# Changing a nanobody against an IS200-like transposase domain

The binder covers a mostly helical surface of a bacterial transposase IS200-like domain-containing protein. One target helix presents two neighbouring phenylalanines and an aspartate, and another presents a histidine, an arginine and a glutamate.

Target: MNPYEYRRNLPHILPPGETVFVTFRLAGSLPEAVLEQLREEYHGEAATEEASYVRQKRYFGKFDALLDGSAHGPTWLQLPAIEQLVADALHFFDGRAYSLICYCVMPNHVHLVATLLEAGVPMLRALQSVKAHTAREANRLLKRTGQFWHRESYDHVVRYAAEMRNIIAYTLENPVRAGVADTWQQWPLSYWAG

Starting nanobody: QLQLVESGGGLVQPGGSLRLSCAASGFTISDYYMAWVRQPHGKGLEYIATIGPISDLTYYSDSVKGRFTISRDNAKNTLYLQMNSLKPEDTAMYYCARLRYGPGKPEVYKGQGTQVTVSS

A model of the two together, with the target as the first chain:
């Protein structure tokens, strides 16, 4: 399973209690040539589900590091008004589609960790609504038209307790890895429910 | 000074309809999430409908979904609630609320309310 098919094949309905890690990025945040090179490096079927899991994590790690380098493309999410509208939209669905665990808004991408709820809005539809709303409002504020978010997102179902701790830490520490903060608490748009 | 003024409440028979309005002053609702919240006598508050700044995000509680419609007119700085197929259990004080989400607890500013009574 490759990351693009995994993201495209995320289950329509997940059982309550499932936790997902989601990343969505600005359109144009990475050059197409860079993406093609990365896909070639990590393409193909793995022999086991565990080998596929490990490959997917390595692919995502490399992909995210390229985003953090942000030498290419827009960084509109660092604008205070756009940061705020993204955070507000994520919190709008807390308790309605998912239980929000943590998120981090970086200059060109968002990491989100959330646990699905039994009733209410399906999380996939909630995320579509978040992206559609934030794209419309951000484009209005920027006085632009066209695609704001990249069409594909990275989605990963969290499988183990140790993985949960690692993904929360990974999400919160992104500003530290990117060199824009000494601690995650210094980054104004890092959020952890608890 | 911030103000939310609800109107349109009253007495209505089961199965009937009402349309509530909320006029905002002292701020522009186009910058905020807005909600209708109700409180039956002697009970807690229930958030029944919420709408995003440009009407593309809406949420309804299960108790009203399919019967009530939240809407906003940003040019008139006004929030609406269309209530159809009203039931006795919809009897409550109805409040308009301004919401700001973000890290931490949502900031909420609530109006004075308008009474809706559904009875034969």
């Amino acid at each position: 399973m490759n990351p693009y098919e995994y993201r495209r094949n995320l289950p329509h309905i997940l059982p309550p209690g499932e936790t997902v890690f989601v990343t969505f990025r600005l359109a144009g945040s990475l050059p197409e040539a860079v993406l093609e090179q990365l896909r070639e490096e990590y393409h193909g079927e793995a022999a086991t589900e565990e080998a596929s899991y490990v490959r997917q994590k390595r692919y995502f790690g490399k992909f995210d590091a390229l985003l953090d380098g942000s030498a290419h493309g827009p960084t509109w999410l660092q604008l205070p008004a756009i940061e705020q509208l993204v955070a507000d939209a994520l919190h709008f669905f807390d308790g309605r589609a998912y239980s929000l665990i943590c998120y981090c808004v970086m200059p060109n991408h968002v990491h989100l960790v959330a646990t699905l709820l039994e009733a209410g809005v399906p999380m996939l539809r909630a995320l579509q609504s978040v992206k559609a709303h934030t794209a419309r409002e951000a484009n209005r504020l920027l006085k632009r038209t066209g695609q704001f978010w990249h069409r594909e997102s990275y989605d990963h179902v969290v499988r183990y307790a140790a993985e949960m701790r690692n993904i929360i830490a990974y999400t919160l520490e992104n500003p530290v890895r990117a060199g824009v903060a000494d601690t995650w608490q210094q980054w104004p748009l890092s959020y952890w429910a608890g | 000074q911030l103000q939310l003024v609800e109107s349109g409440g009253g007495l209505v028979q089961p199965g009937g309809s009402l349309r509530l309005s909320c006029a905002a002053s002292g701020f522009t609702i186009s910058d905020y999430y807005m909600a209708w919240v109700r409180q039956p006598h002697g009970k807690g508050l229930e958030y029944i409908a919420t709408i995003g700044p440009i009407s593309d995000l809406t949420y309804y509680s299960d108790s009203v979904k399919g019967r009530f419609t939240i809407s906003r007119d940003n040019a008139k700085n006004t929030l609406y609630l269309q209530m159809n197929s009203l039931k006795p259990e919809d009897t409550a004080m109805y409040y308009c609320a301004r919401l700001r989400y973000g890290p931490g607890k949502p900031e909420v500013y609530k109006g004075q309310g308008t009474q809706v009574t559904v009875s034969s």

Every structure and outcome here comes from prediction rather than measurement. Residues are numbered sequentially along each chain, not by an antibody scheme. Each mutant is made from the reference, the best design so far, and compared with it.

## 1. L57->S

Our model suggests that L57->S greatly hinders recognition of the target. In the binder's CDR2 loop, L57 rests against target F92, F93, S129 and H133, spanning both helices. The serine mutant cannot be placed reliably, so its contacts are unknown. A small polar side chain probably covers the phenylalanines poorly. The reference keeps leucine.

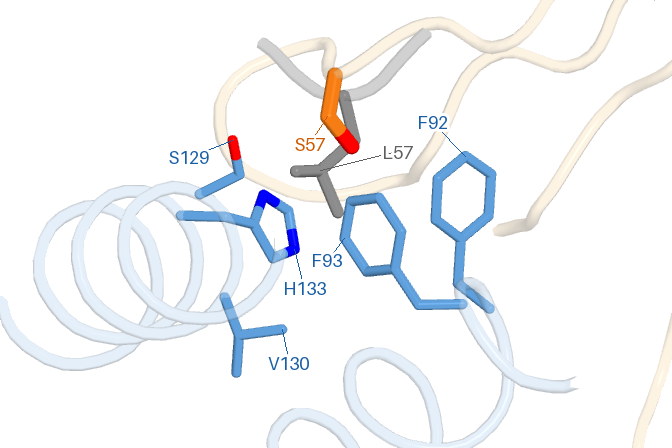
L57->S overlaid on the reference pose, with the old side chain gray, the new one orange, and target F92, F93, S129 and H133 blue. Here and below, any dashes link polar atoms that lie close in one sampled model; the description keeps to bonds found in a majority of the models.

## 2. I54->T

Predicted effect on affinity, I54->T: beneficial. Isoleucine in CDR2 contacts target H133, R136 and E137, whereas threonine keeps only E137. Elsewhere, the backbone of binder G102 gains a hydrogen bond to target D88. A smaller, more polar residue may suit this charged patch better. This mutant becomes the reference.

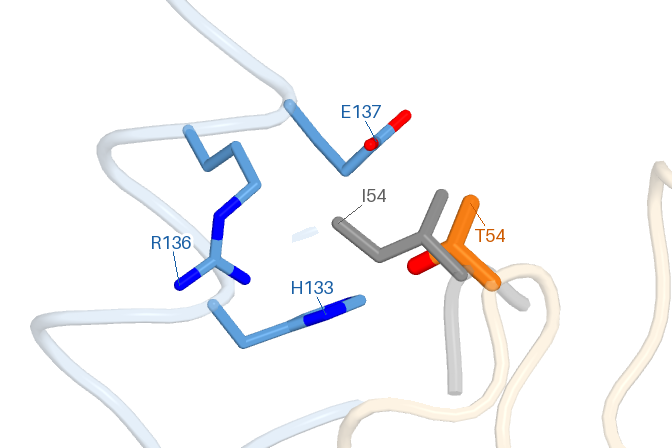
I54->T beside target H133, R136 and E137.

## 3. D56->L

The D56->L substitution is predicted to be roughly neutral for affinity. The CDR2 aspartate forms a hydrogen bond with target H133 and a salt bridge with R136. Leucine instead lies against A132, H133 and R136. Binder T54 gains a hydrogen bond to target H133, while binder G102 loses its bond to target D88. New packing may offset the lost polar contacts. The reference keeps D56.

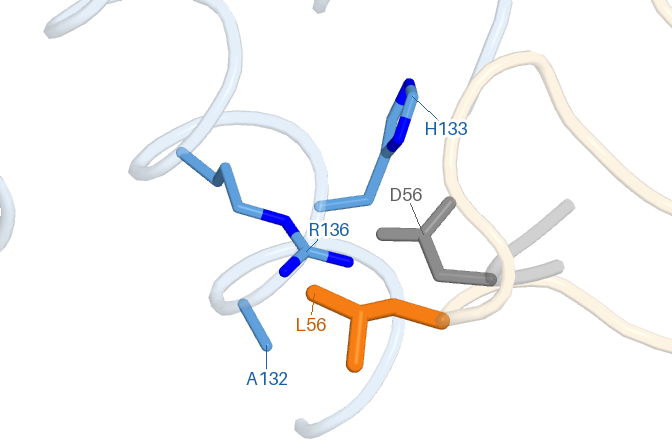
D56->L beside target A132, H133 and R136.

## 4. Y33->N

Compared with the reference, Y33->N produces looser predicted binding. The CDR1 tyrosine lies against target D88 and F92. Asparagine still reaches F92 and bonds to the D88 backbone, but the binder's CDR3 loop shifts its contacts. Y101 leaves target F92 and gains a backbone bond to Q84, while G102 loses its bonds to target D88 and H91. The ring at 33 may help support CDR3, and it stays.

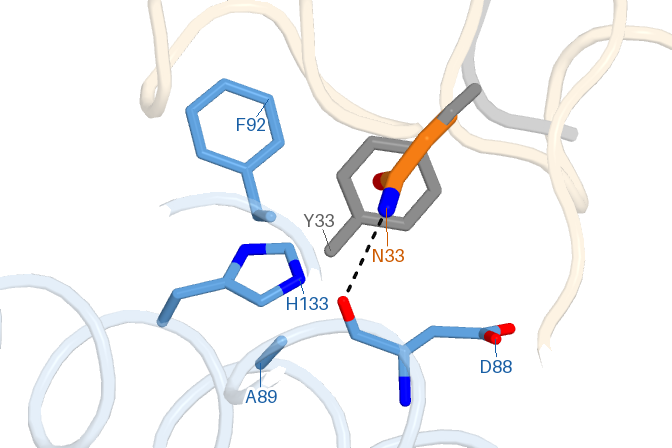
Y33->N beside target D88, A89, F92 and H133.

## 5. Y33->L

With Y33->L, predicted affinity falls sharply. Leucine touches target D88 and F92 just as tyrosine does, yet the binder shifts position and loses the same Y101 and G102 contacts as with asparagine. Neither a polar nor an aliphatic replacement serves, which suggests that the ring's size and shape matter. The reference is unchanged.

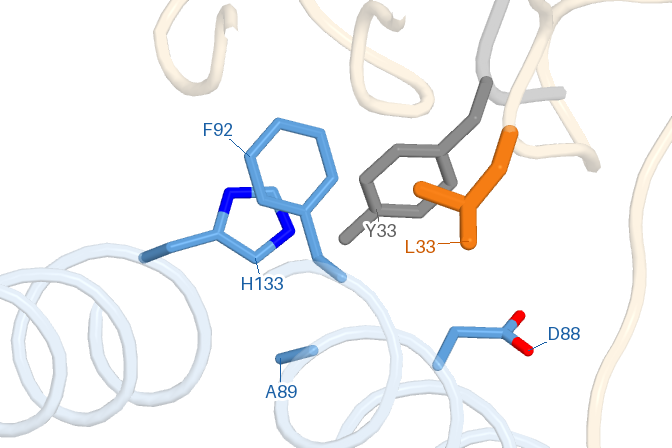
Y33->L beside target D88, A89, F92 and H133.

## 6. T58->M/Y59->E/Y101->S

Our model suggests that T58->M/Y59->E/Y101->S strongly hinders recognition. In the reference, binder T58 only grazes target F92, Y59 covers target F92, R96 and V121, and Y101 covers target D88, H91 and F92. The mutant has no dependable placement. Removing two rings around F92 is a plausible cause, but the changes cannot be judged separately. None is kept.

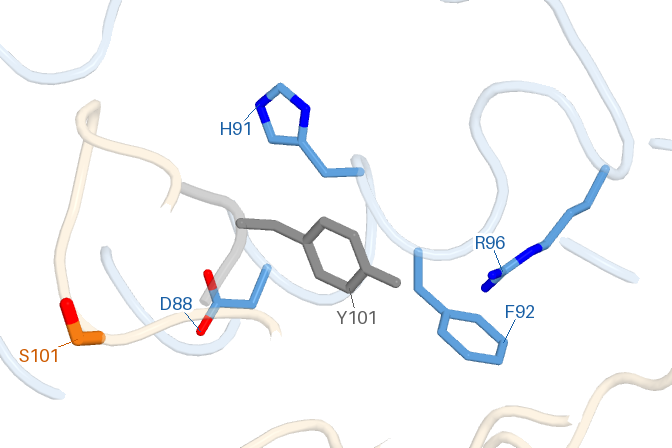
Y101->S overlaid on the reference pose, with target D88, H91, F92 and R96.

## 7. L57->A

Predicted effect on affinity, L57->A: severely detrimental. Where leucine meets target F92, F93, S129 and H133, alanine offers only a methyl group, and the binder's placement becomes uncertain. Since nonpolar alanine fares like serine, lost bulk is a likelier explanation than polarity alone. L57 stays.

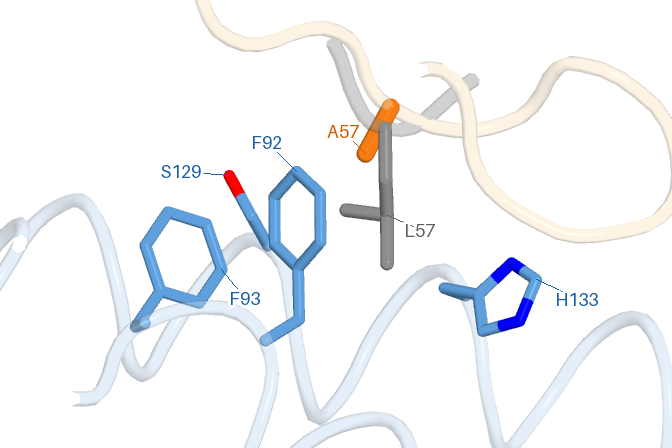
L57->A overlaid on the reference pose, with target F92, F93, S129 and H133.

## 8. P53->Y

The P53->Y substitution enhances predicted affinity. Proline in CDR2 only brushes target H133. Tyrosine reaches L85, D88, H133 and E137, hydrogen bonding to D88 through its side chain and to H133 through its backbone. Binder Y33 also gains contacts with target A89 and H133.

Some contacts go: binder T54 with target E137, L57 with S129, and G102 with D88. A ring that bridges both helices and ends in a hydroxyl seems to outweigh these losses. The new reference carries Y53 and T54.

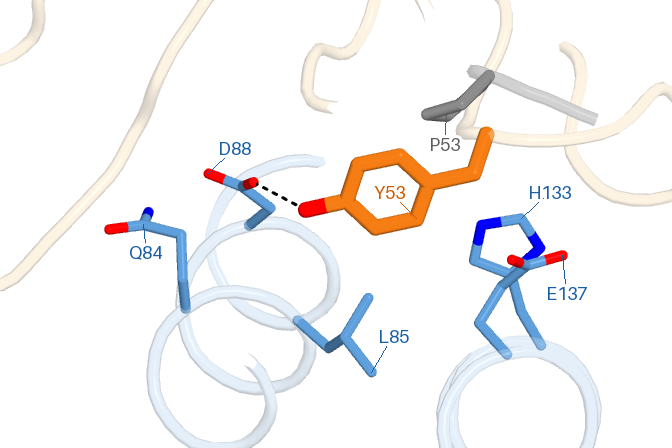
P53->Y among target L85, D88, H133 and E137.

## 9. Y59->A/R100->S/Y101->S

Compared with the reference, Y59->A/R100->S/Y101->S produces much looser modelled binding. Alanine at 59 retains target F92 and R96 but loses V121. In CDR3, S100 gives up arginine's contact with target Q84. Y101 lies against target D88 and H91, with backbone bonds to Q84 and D88, whereas S101 only skims Q84 and D88. Shrinking three large side chains probably removes too much contact surface, though their individual shares are unknown. The mutant is dropped.

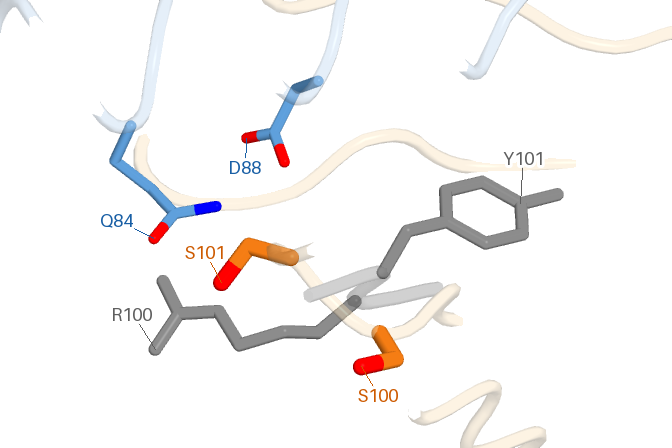
Y101->S and R100->S near target Q84 and D88, with the old binder overlaid on the new pose.

## 10. P106->I

With P106->I, predicted affinity stays about where it was. Neither residue at this CDR3 position makes lasting contact with the target, which may explain the tolerance. Binder Y101 trades packing against target D88 for Y191. The reference is unchanged.

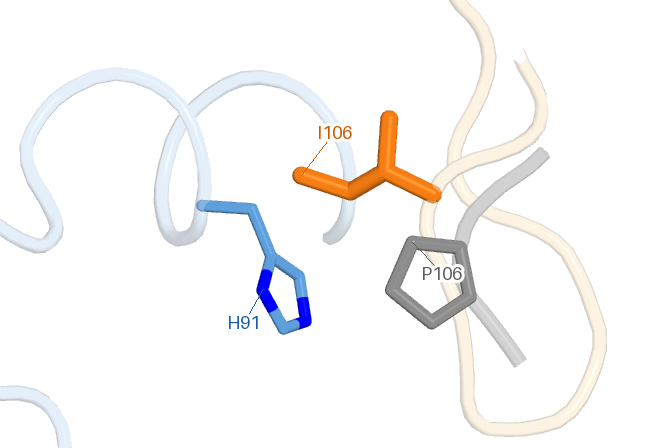
P106->I shown with target H91.

## 11. Y53->D/L57->M/Y101->L

Our model suggests that Y53->D/L57->M/Y101->L greatly hinders recognition. Binder D53 hydrogen bonds to target H133, but gives up the ring's broad packing and brings a negative charge near E137. M57 keeps leucine's partners and adds target S129. L101 touches target H91 and F92, keeping the backbone bond to D88 but not Q84. Lost packing and repulsion at 53 are plausible causes, although the other changes may contribute. None is carried forward.

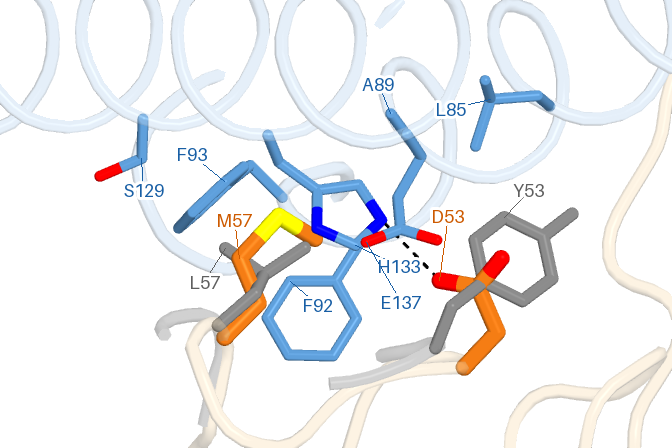
Y53->D and L57->M among target L85, F92, F93, S129, H133 and E137.

## 12. T54->S

Effect on affinity, T54->S: essentially none expected. Threonine now sits at the fringe of target H133, R136 and E137. Serine forms hydrogen bonds to R136 and E137, but binder Y33 and Y53 lose packing against target H133 and D88, respectively. These gains and losses may cancel. T54 stays.

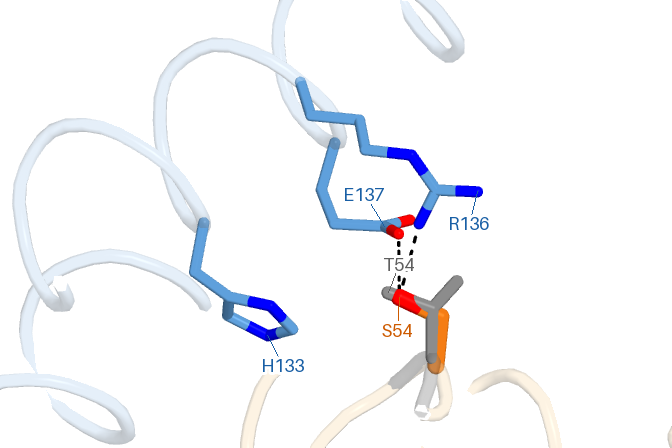
T54->S beside target H133, R136 and E137.

## 13. G52->H/R100->Y/P103->F

The G52->H/R100->Y/P103->F combination greatly reduces predicted affinity. In the reference, binder G52 just reaches target H133, R100 meets target Q84, and P103 rests on target P188 and L189. No reliable arrangement emerges for the mutant. Three new rings may crowd the interface, but no single change can be blamed. The reference stands.

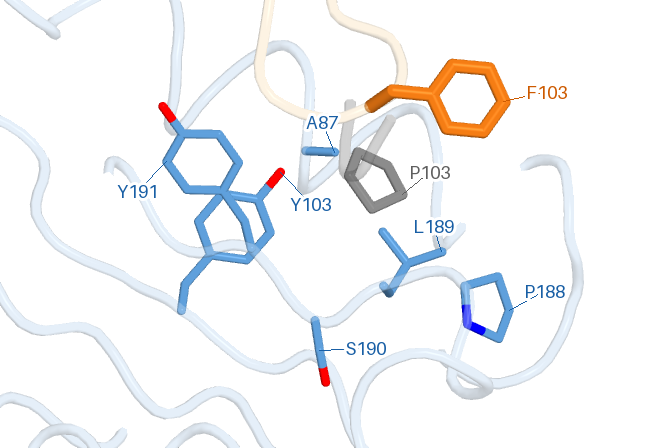
P103->F overlaid on the reference pose, with target A87, P188, L189 and Y191.

## 14. D56->N

Compared with the reference, D56->N produces looser computed binding. Both residues hydrogen bond to target H133, and packing simply moves from H133 to R136, so the contacts do not clearly explain the loss. Perhaps asparagine gives up the negative charge near R136 without supplying the nonpolar surface that leucine offers, though leucine was tried in an earlier reference. D56 stays.

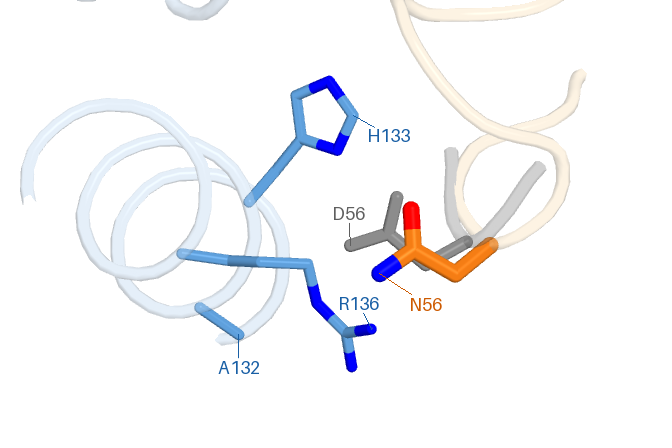
D56->N beside target A132, H133 and R136.

## 15. T54->A/D56->R/R100->K

With T54->A/D56->R/R100->K, predicted affinity falls steeply. In the reference, binder T54 makes only marginal contact, D56 bonds to target H133, and R100 lies against target Q84. The mutant's position is too uncertain to assign contacts. Arginine at 56 could repel target R136, but this mutant does not isolate that effect. It is discarded.

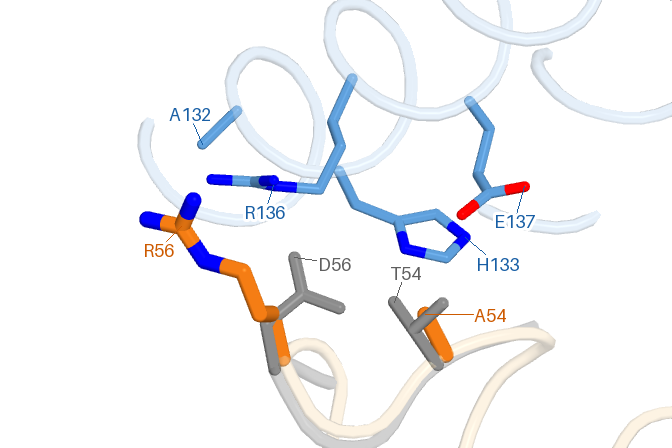
D56->R and T54->A overlaid on the reference pose, with target A132, H133, R136 and E137.

## 16. P103->M

Our model suggests that P103->M does not appreciably affect recognition. The CDR3 proline touches target P188 and L189, and methionine keeps only P188. This contact appears peripheral enough to tolerate another nonpolar side chain. The reference keeps proline.

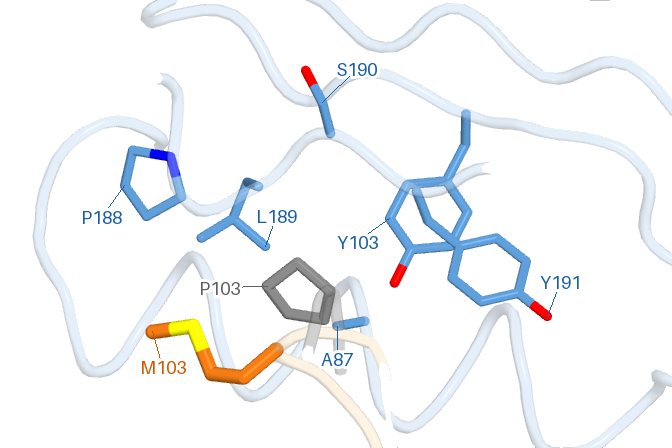
P103->M near target A87, P188, L189 and Y191.

## 17. G52->S/S55->G/P106->I

Predicted effect on affinity, G52->S/S55->G/P106->I: beneficial. Binder position 52 still only grazes target H133, and positions 55 and 106 have no stable target partner before or after. Binder R100 gains a hydrogen bond to target Q84. However, binder D56 approaches the like-charged target E137, Y33 and Y53 lose bonds to target A89 and H133, respectively, and Y59 leaves target V121.

These contacts do not explain the gain. P106->I alone is predicted to be neutral, so moving the glycine within CDR2 may help by altering loop shape, but that is untested. All three changes are kept.

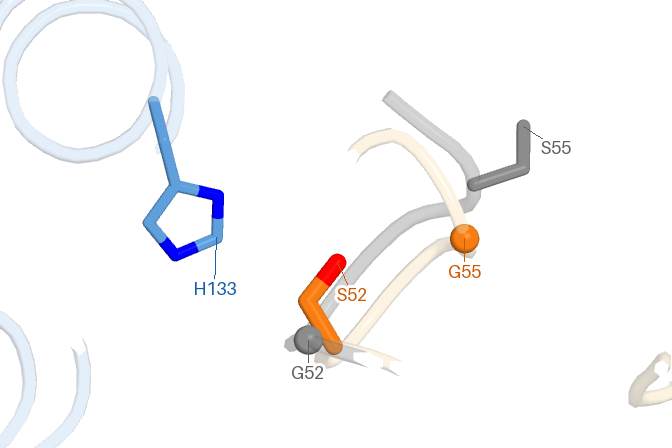
G52->S and S55->G near target H133.

## The resulting design

Mutant 17 is the best overall, carrying G52->S/P53->Y/I54->T/S55->G/P106->I. It is predicted to bind far better than the starting nanobody, and its interface is modelled with confidence.

Final sequence: QLQLVESGGGLVQPGGSLRLSCAASGFTISDYYMAWVRQPHGKGLEYIATISYTGDLTYYSDSVKGRFTISRDNAKNTLYLQMNSLKPEDTAMYYCARLRYGPGKIEVYKGQGTQVTVSS

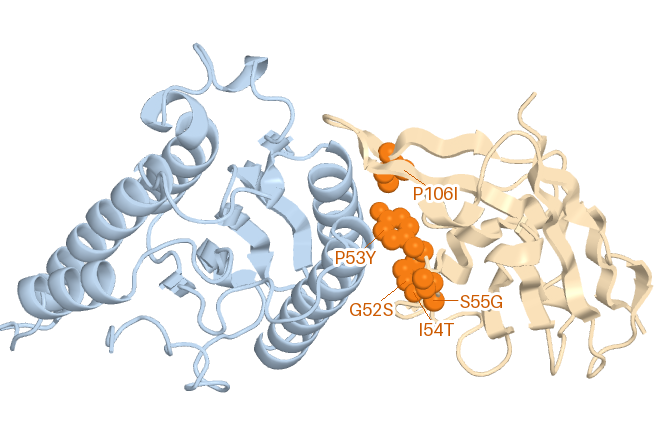
The final complex, with the target pale blue, the binder pale orange, and side chains that differ from the start as orange spheres.

## What this target wants

The predictions favor large hydrophobic and aromatic side chains across the two helices. Binder L57 covers target F92 and F93, Y33 lies against target D88 and F92, and Y53 spans target L85 to E137 while bonding to D88. Binder Y59 extends the interface to target R96, and R100 and Y101 engage target Q84, D88 and H91, although these three are tested only in combinations.

Beside target H133, R136 and E137, the predictions favor a small polar residue at binder position 54 and aspartate at 56, where leucine is also tolerated. Binder positions 103 and 106 accept the single nonpolar changes tried. The changes to avoid are shrinking L57, removing the Y33 ring, placing asparagine at 56, and stripping several interface tyrosines together. More tentatively, the predictions disfavor a negative charge at 53 or a positive one at 56.